User: My target is a DUF3263 domain-containing protein from Gordonia, possibly just one domain of it: MDASETRPPGEADAPGAHLSDDDRAIIDLSKRHYRTADAHAEAVRTELGLSVVDYFRELNRLVDDPEALAYSPIVVKRLRRNKLR

My starting binder is a nanobody: QVQLVQSGGGLVQAGGSLRLSCAASVRDGSPDIMGWYRQAPGKQRELVADILRGGSTNYADSGKGRFTISRDNAKNTVYLQMNRLKPEDTAVYYCHAFKYSGDGGEAWGQGTQVTVSS

Predicted complex (target, then binder):
Amino acid sequence: MDASETRPPGEADAPGAHLSDDDRAIIDLSKRHYRTADAHAEAVRTELGLSVVDYFRELNRLVDDPEALAYSPIVVKRLRRNKLR
Amino acid sequence: QVQLVQSGGGLVQAGGSLRLSCAASVRDGSPDIMGWYRQAPGKQRELVADILRGGSTNYADSGKGRFTISRDNAKNTVYLQMNRLKPEDTAVYYCHAFKYSGDGGEAWGQGTQVTVSS
């Protein structure tokens, strides 16, 4: 999506405005409760059309992305705690 | 901090079989996903098969029905049994391991040549 990147000076973007729709979908799917890791993997494959590896690779990238933190603070902070463990 | 050491591969006639092995060296636990990718000359690296720690498998169409992936979590080892090999299966095969945790625990094996002669 080609959102307007050139904005008048002094106007702040909405939280997470620079995340792609795909990035938002990845974060949103990661929020859900899954009974098993296999159920999580199945949701990734069927709803996002991604391999499980690509999904987690992108999720790991998003953990350090300030736009992802702005978009979903609770989820990203949770993922960061798990990374540090 | 996953290191992967591959074994297997080589030259085989069409219709033959090969078994690839890949052992992961990890400090704690097993990789969450292990799998195999391949790259033929002039082509992009593509997934062949992967397997989750829980045993769920996924296969690319090109090898479905002919290839079987398995893993031994106690040995942190993944295997690819390749049957009814075709010349189109000729490629360098790469072992892959991935951990969900956010340290980016991703690793690739060194690659092994599989050559299927007609």

How does it sit on the target?

Expert: Every binding verdict here rests on a predicted structure, so both are computed, not measured. Numbering runs sequentially along each chain, without an antibody scheme.

The binder's I33, in CDR1, rests against target V52 and V53. From CDR3, H96 meets target V53, F98 lies across target V53, F56 and R57, and Y100 touches target F56. Beside this largely hydrophobic helical patch, binder E106 forms a salt bridge with target R57. In CDR2, D50 makes another with target R45, N58 leans on that same arginine, and L52 and S56 contact target D38.

User: Does the I33P variant enhance binding to the target?

Expert: No, it is predicted to reduce binding. The isoleucine in CDR1 sits against target V52 and V53, whereas the proline variant cannot be placed reliably. Proline offers less hydrophobic reach and constrains the backbone, and either could matter.

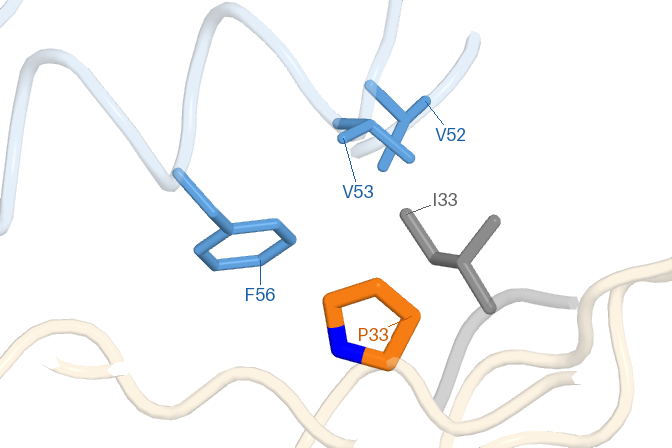
I33P near target V52, V53 and F56, with the old side chain gray, the new one orange and target residues blue. Each close-up shows one of several predicted models, with close polar atoms joined by dashes; the text follows the consensus of the predictions, so the two can differ.

User: Tell me plainly whether I33K helps or harms binding.

Expert: It harms predicted binding. The variant's placement is uncertain, but a charged lysine is probably a poor replacement for isoleucine beside target V52 and V53, which cannot compensate for burying a charge.

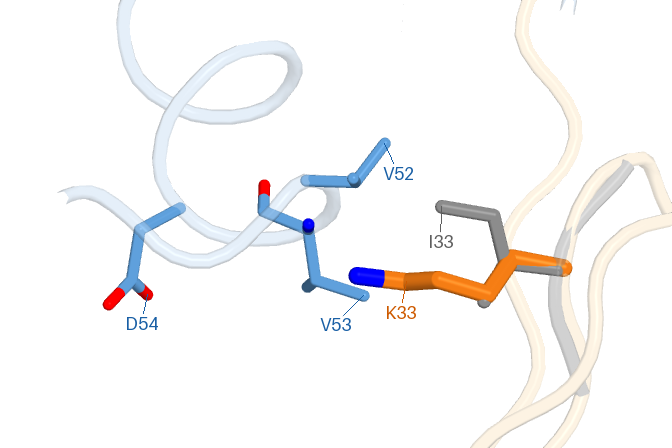
I33K laid onto the earlier design's pose, with target V52, V53 and D54.

User: Does S101T leave binding unchanged?

Expert: Yes, essentially unchanged in the prediction. This CDR3 serine only grazes target N60, while threonine, with its extra methyl group, rests against target N82. The new contact brings no clear gain, so the starting design remains the incumbent, the best so far.

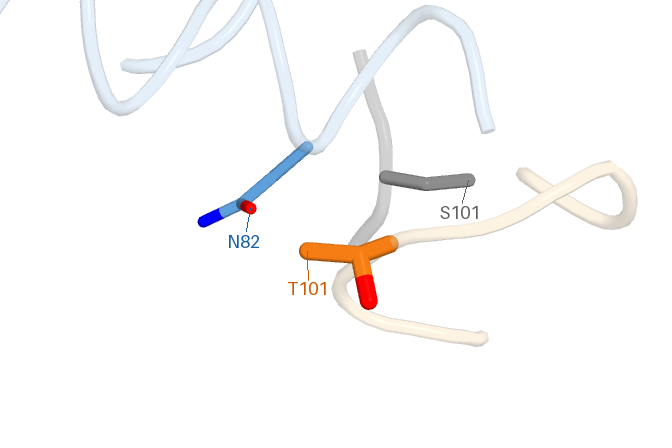
S101T beside target N82.

User: Is G55Q a stronger or weaker binder than the incumbent?

Expert: Neither, it is predicted to be about on par and is not kept. The CDR2 glycine has no consistent target contact, which may explain the indifference, although the glutamine variant has no dependable placement to confirm that.

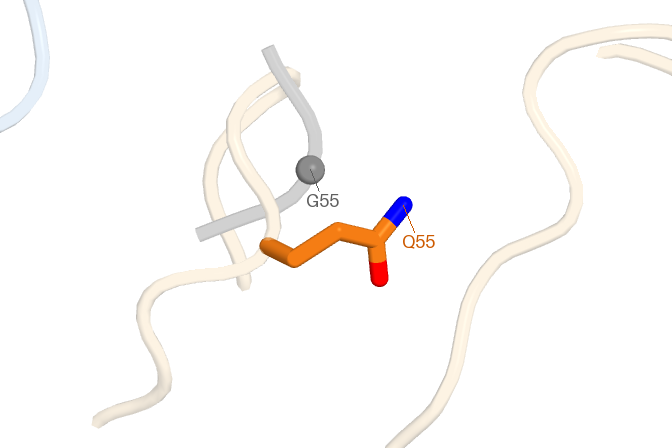
G55Q, with no target residue close enough to be drawn.

User: Does S56P/D103E enhance binding?

Expert: No, computed binding is about the same. Proline in CDR2 meets target D38 as serine does, and the longer acid in CDR3 still only brushes target K83. Neither substitution is carried forward.

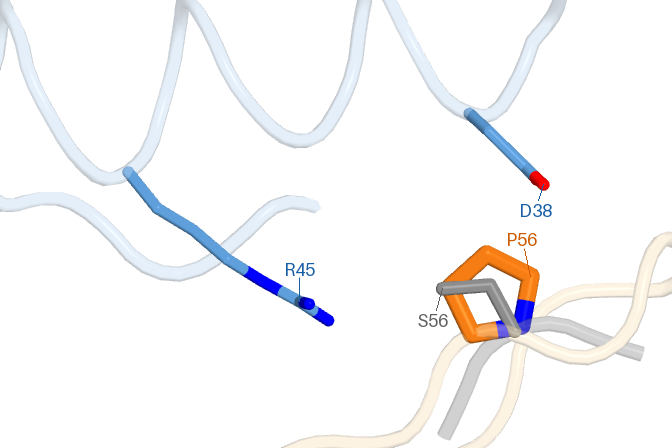
S56P with target D38 and R45.

User: Does L52V/G102A help or harm?

Expert: It harms modelled binding. In the incumbent, binder L52 contacts target D38 and binder G102 skims target N60 and K83, but the variant's contacts are unresolved. Valine may reach too little from CDR2, or alanine may restrict CDR3; the pair does not separate these possibilities.

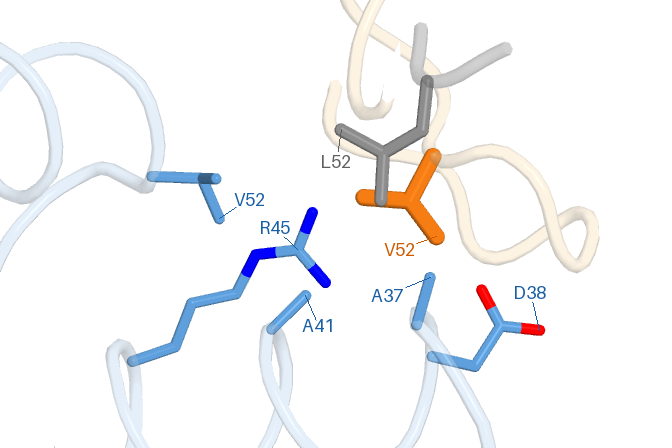
The binder's L52V among target A37, D38, A41, R45 and V52.

User: Is binding unchanged with S101G?

Expert: No, predicted binding goes down. The serine's faint contact with target N60 hardly explains this, and the variant has no trustworthy pose. One possibility is that glycine loosens CDR3 in a way that serine and threonine do not.

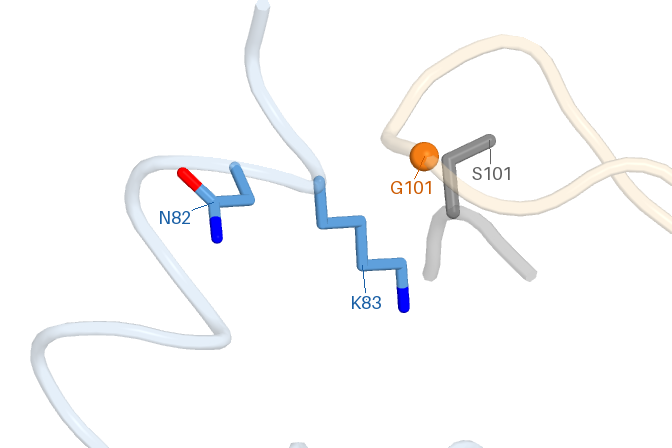
S101G laid onto the earlier design's pose, with target N82 and K83.

User: Is Y100K/G102S stronger or weaker than the incumbent?

Expert: Stronger, by prediction, and it becomes the incumbent. Lysine preserves tyrosine's contact with target F56, plausibly through the hydrocarbon part of its side chain. Further along CDR3, serine settles against target K83, where glycine only brushes target N60 and K83. That fuller contact may contribute, but the substitutions arrive together, so neither can take the credit alone.

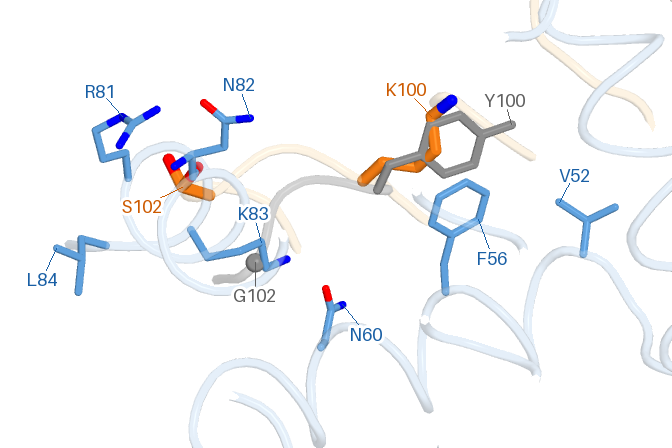
Y100K/G102S with target residues including F56, N60 and K83.

User: On that background, does K100L/D103Y enhance binding?

Expert: No, it is expected to reduce binding. Binder K100 lies against target F56 and binder D103 now grazes target L84 and R85, while the variant cannot be positioned with confidence. Removing both charges from this stretch of CDR3 may change how the loop sits, even though leucine would seem a natural partner for phenylalanine.

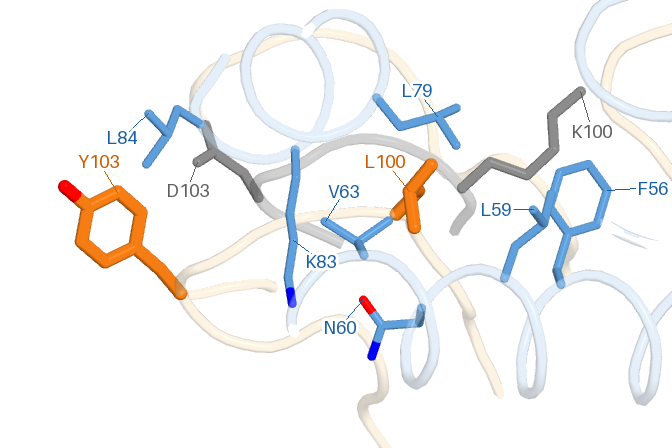
K100L/D103Y with target residues including F56, N60, K83 and L84.

User: Plainly, does I33Y help or harm?

Expert: It harms predicted binding severely. The isoleucine's fit against target V52 and V53 gives way to an uncertain arrangement. Tyrosine's large, hydroxyl-tipped ring probably fits poorly here, and together with proline and lysine it suggests that both shape and hydrophobicity matter.

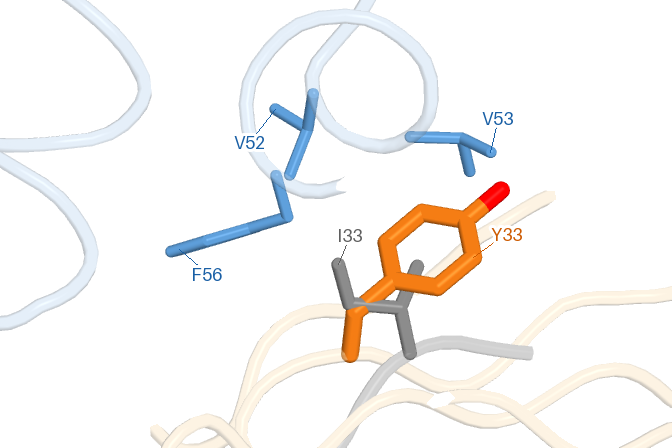
I33Y beside target V52, V53 and F56.

User: Does F98Y leave binding unchanged?

Expert: No, computed binding falls sharply. The CDR3 phenylalanine spans target V53, F56 and R57, and no reliable pose emerges with tyrosine. Since the only addition is a hydroxyl, I infer that the site lacks either room or a hydrogen-bond partner for it.

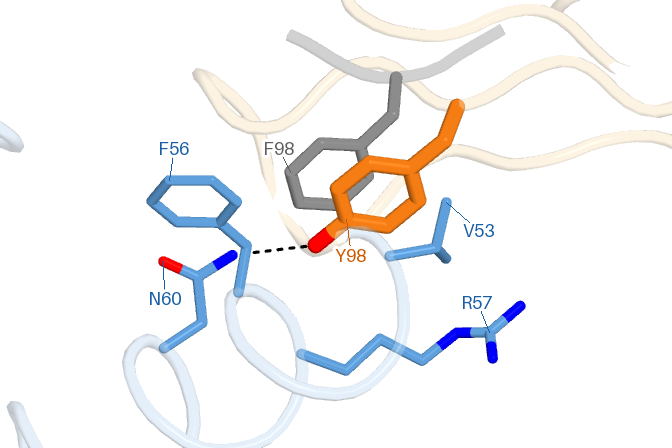
F98Y with target V53, F56, R57 and N60.

User: Is N58V a stronger or weaker binder than the incumbent?

Expert: Weaker, according to the prediction. The CDR2 asparagine lies against target R45, whereas valine's contacts cannot be read with confidence. A branched, nonpolar side chain may be a poor neighbour for that charged arginine.

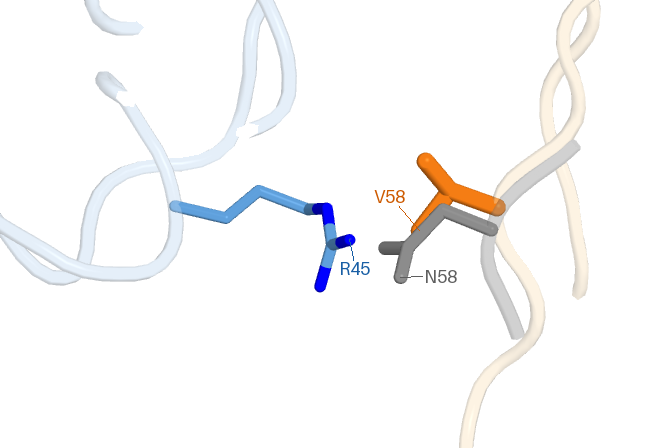
N58V beside target R45.

User: Does the I33W/F98L variant improve binding?

Expert: No, it greatly reduces predicted binding and leaves the pose in doubt. The original residues together cover target V52, V53, F56 and R57. Tryptophan may crowd the valines while leucine gives up a flat aromatic face, though their shares of the loss are unknown.

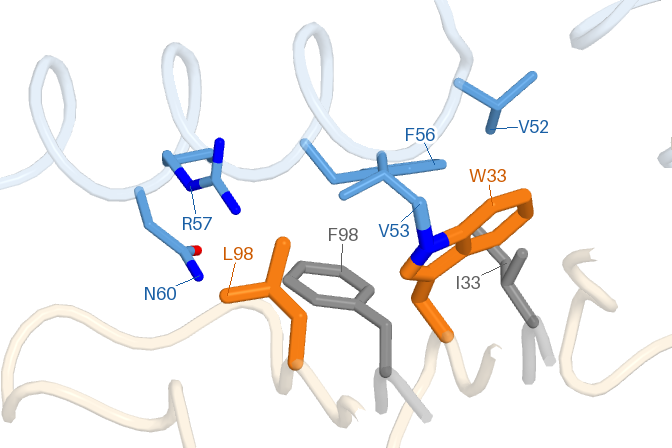
I33W/F98L with target V52, V53, F56, R57 and N60.

User: Tell me whether E106G helps or harms.

Expert: It harms modelled binding by a wide margin. The CDR3 glutamate forms a salt bridge with target R57, which glycine cannot make, and the variant finds no convincing placement. Losing the charge pair is the likely cause, perhaps compounded by a more flexible backbone.

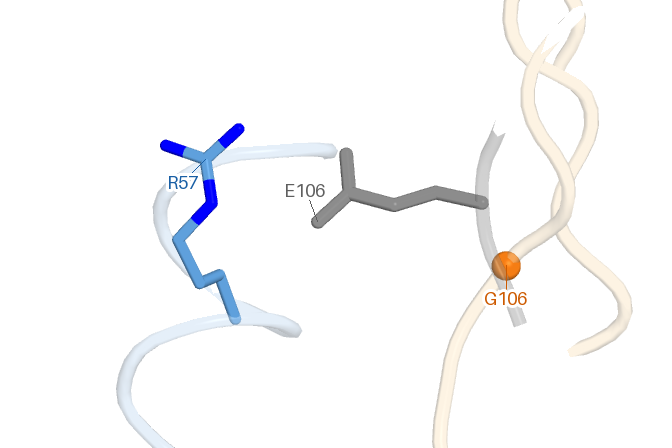
E106G beside target R57.

User: Does S102T leave binding where it is?

Expert: Yes, about unchanged as computed. Threonine keeps serine's contact with target K83 and adds a hydrogen bond to that residue's backbone, without a clear benefit. Either small hydroxyl side chain seems acceptable at this CDR3 position, and the incumbent keeps serine.

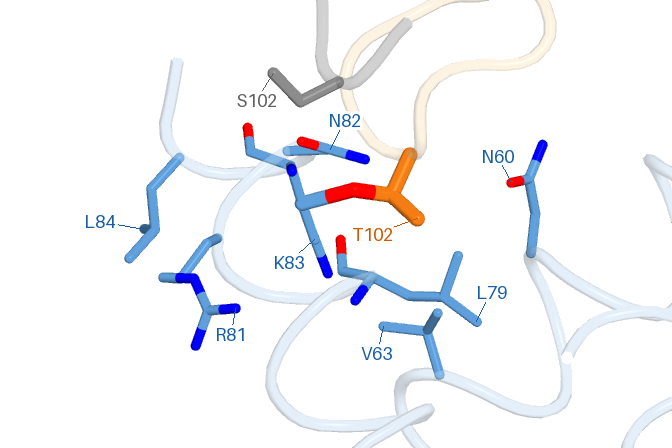
S102T with target residues including L79, N82 and K83.

User: Is T57N stronger or weaker than the incumbent?

Expert: Stronger in the prediction, so it joins Y100K/G102S. Threonine only grazes target R45, while the new residue hydrogen-bonds to it through the binder's backbone. Elsewhere in CDR2, L52 gains contact with target A41, and S56 gains a backbone hydrogen bond to target D38 and a hydrogen bond to target E42. Asparagine allows backbone shapes that branched threonine disfavours, so it may let the whole loop sit more snugly.

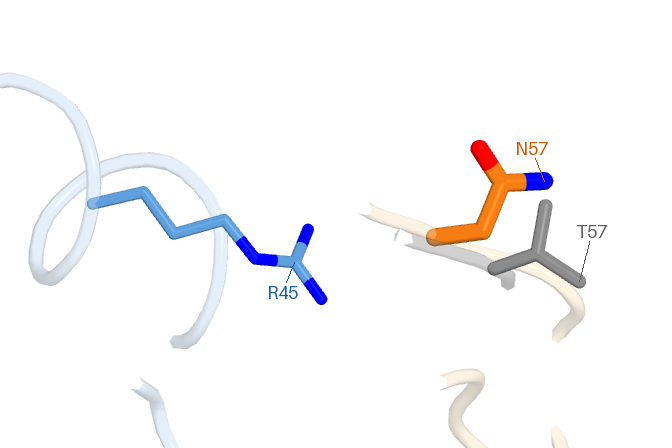
T57N beside target R45.

User: Does adding N58S enhance binding?

Expert: Yes, it enhances predicted binding and is carried forward. Serine rests on target R45 just as asparagine does, and over in CDR3, D103 gains contact with target K83. The local contact does not explain the gain. Given valine's result on an earlier incumbent, being both small and polar may be what suits this position.

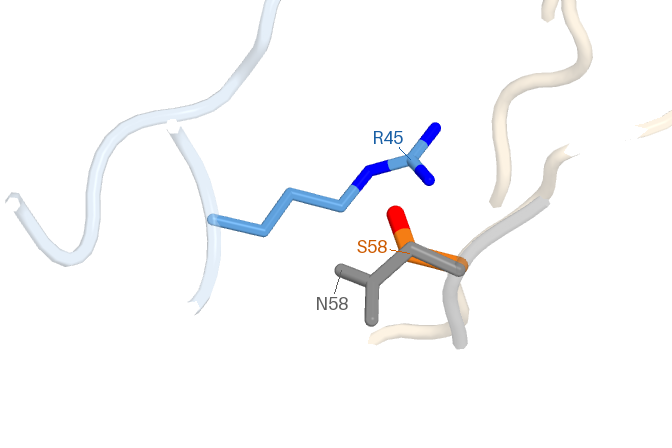
N58S beside target R45.

User: Does D50S/F98T help or harm binding?

Expert: It harms it badly in the prediction, with no dependable pose. Serine removes the CDR2 charge that pairs with target R45, and threonine removes the CDR3 ring lying across target V53, F56 and R57. Either loss could be costly, and this variant cannot apportion them.

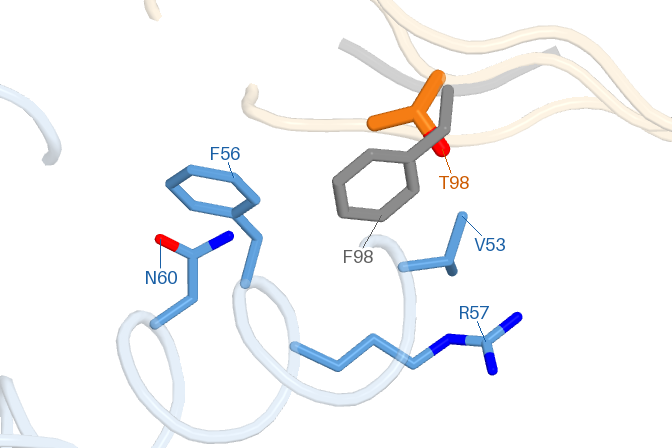
F98T laid onto the earlier design's pose, with target V53, F56, R57 and N60.

User: Which design comes out best overall?

Expert: The one carrying T57N/N58S/Y100K/G102S: QVQLVQSGGGLVQAGGSLRLSCAASVRDGSPDIMGWYRQAPGKQRELVADILRGGSNSYADSGKGRFTISRDNAKNTVYLQMNRLKPEDTAVYYCHAFKKSSDGGEAWGQGTQVTVSS

It is predicted to bind far better than the starting design, with moderate confidence in the modelled interface.

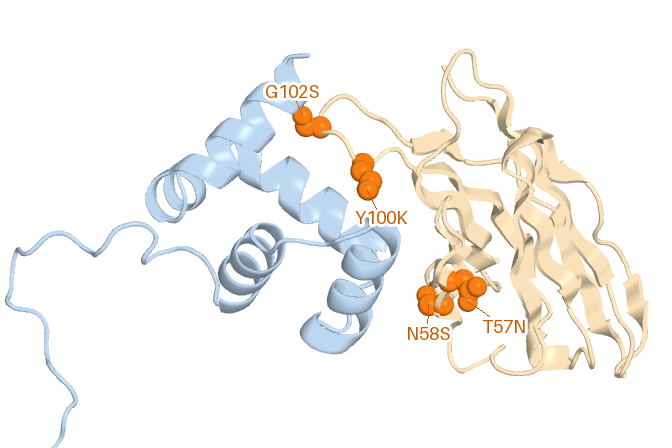
The whole final complex, with the target pale blue, the binder pale orange and the side chains that differ from the start as orange spheres.

User: What does this target want from a binder?

Expert: The predictions favor a closely fitted hydrophobic centre on target V52, V53 and F56. That means isoleucine at binder position 33 and phenylalanine at 98, with binder H96 alongside, although that residue is never varied. They also favor acids facing the target's arginines: binder E106 for target R57 and binder D50 for target R45. The case for E106 is firmer, because D50 changes only together with F98.

Around that centre, the predicted gains come from polar residues. In CDR2, asparagine at 57 and serine at 58 suit target R45, while binder S56 hydrogen-bonds to target D38, E42 and R45, and binder L52 covers target A37, A41 and V52. In CDR3, K100 and S102 are favored as a pair. In the final model, the lysine lies on target F56 and makes a backbone hydrogen bond to target N60, and the serine bonds to the backbone of target L79 and K83.

On the binder, the predictions argue against proline, lysine or bulky rings at 33, even an added hydroxyl at 98, valine at 58, and glycine at 101 or 106. They favor keeping the hydrophobic centre and salt bridges intact while refining the polar contacts around them.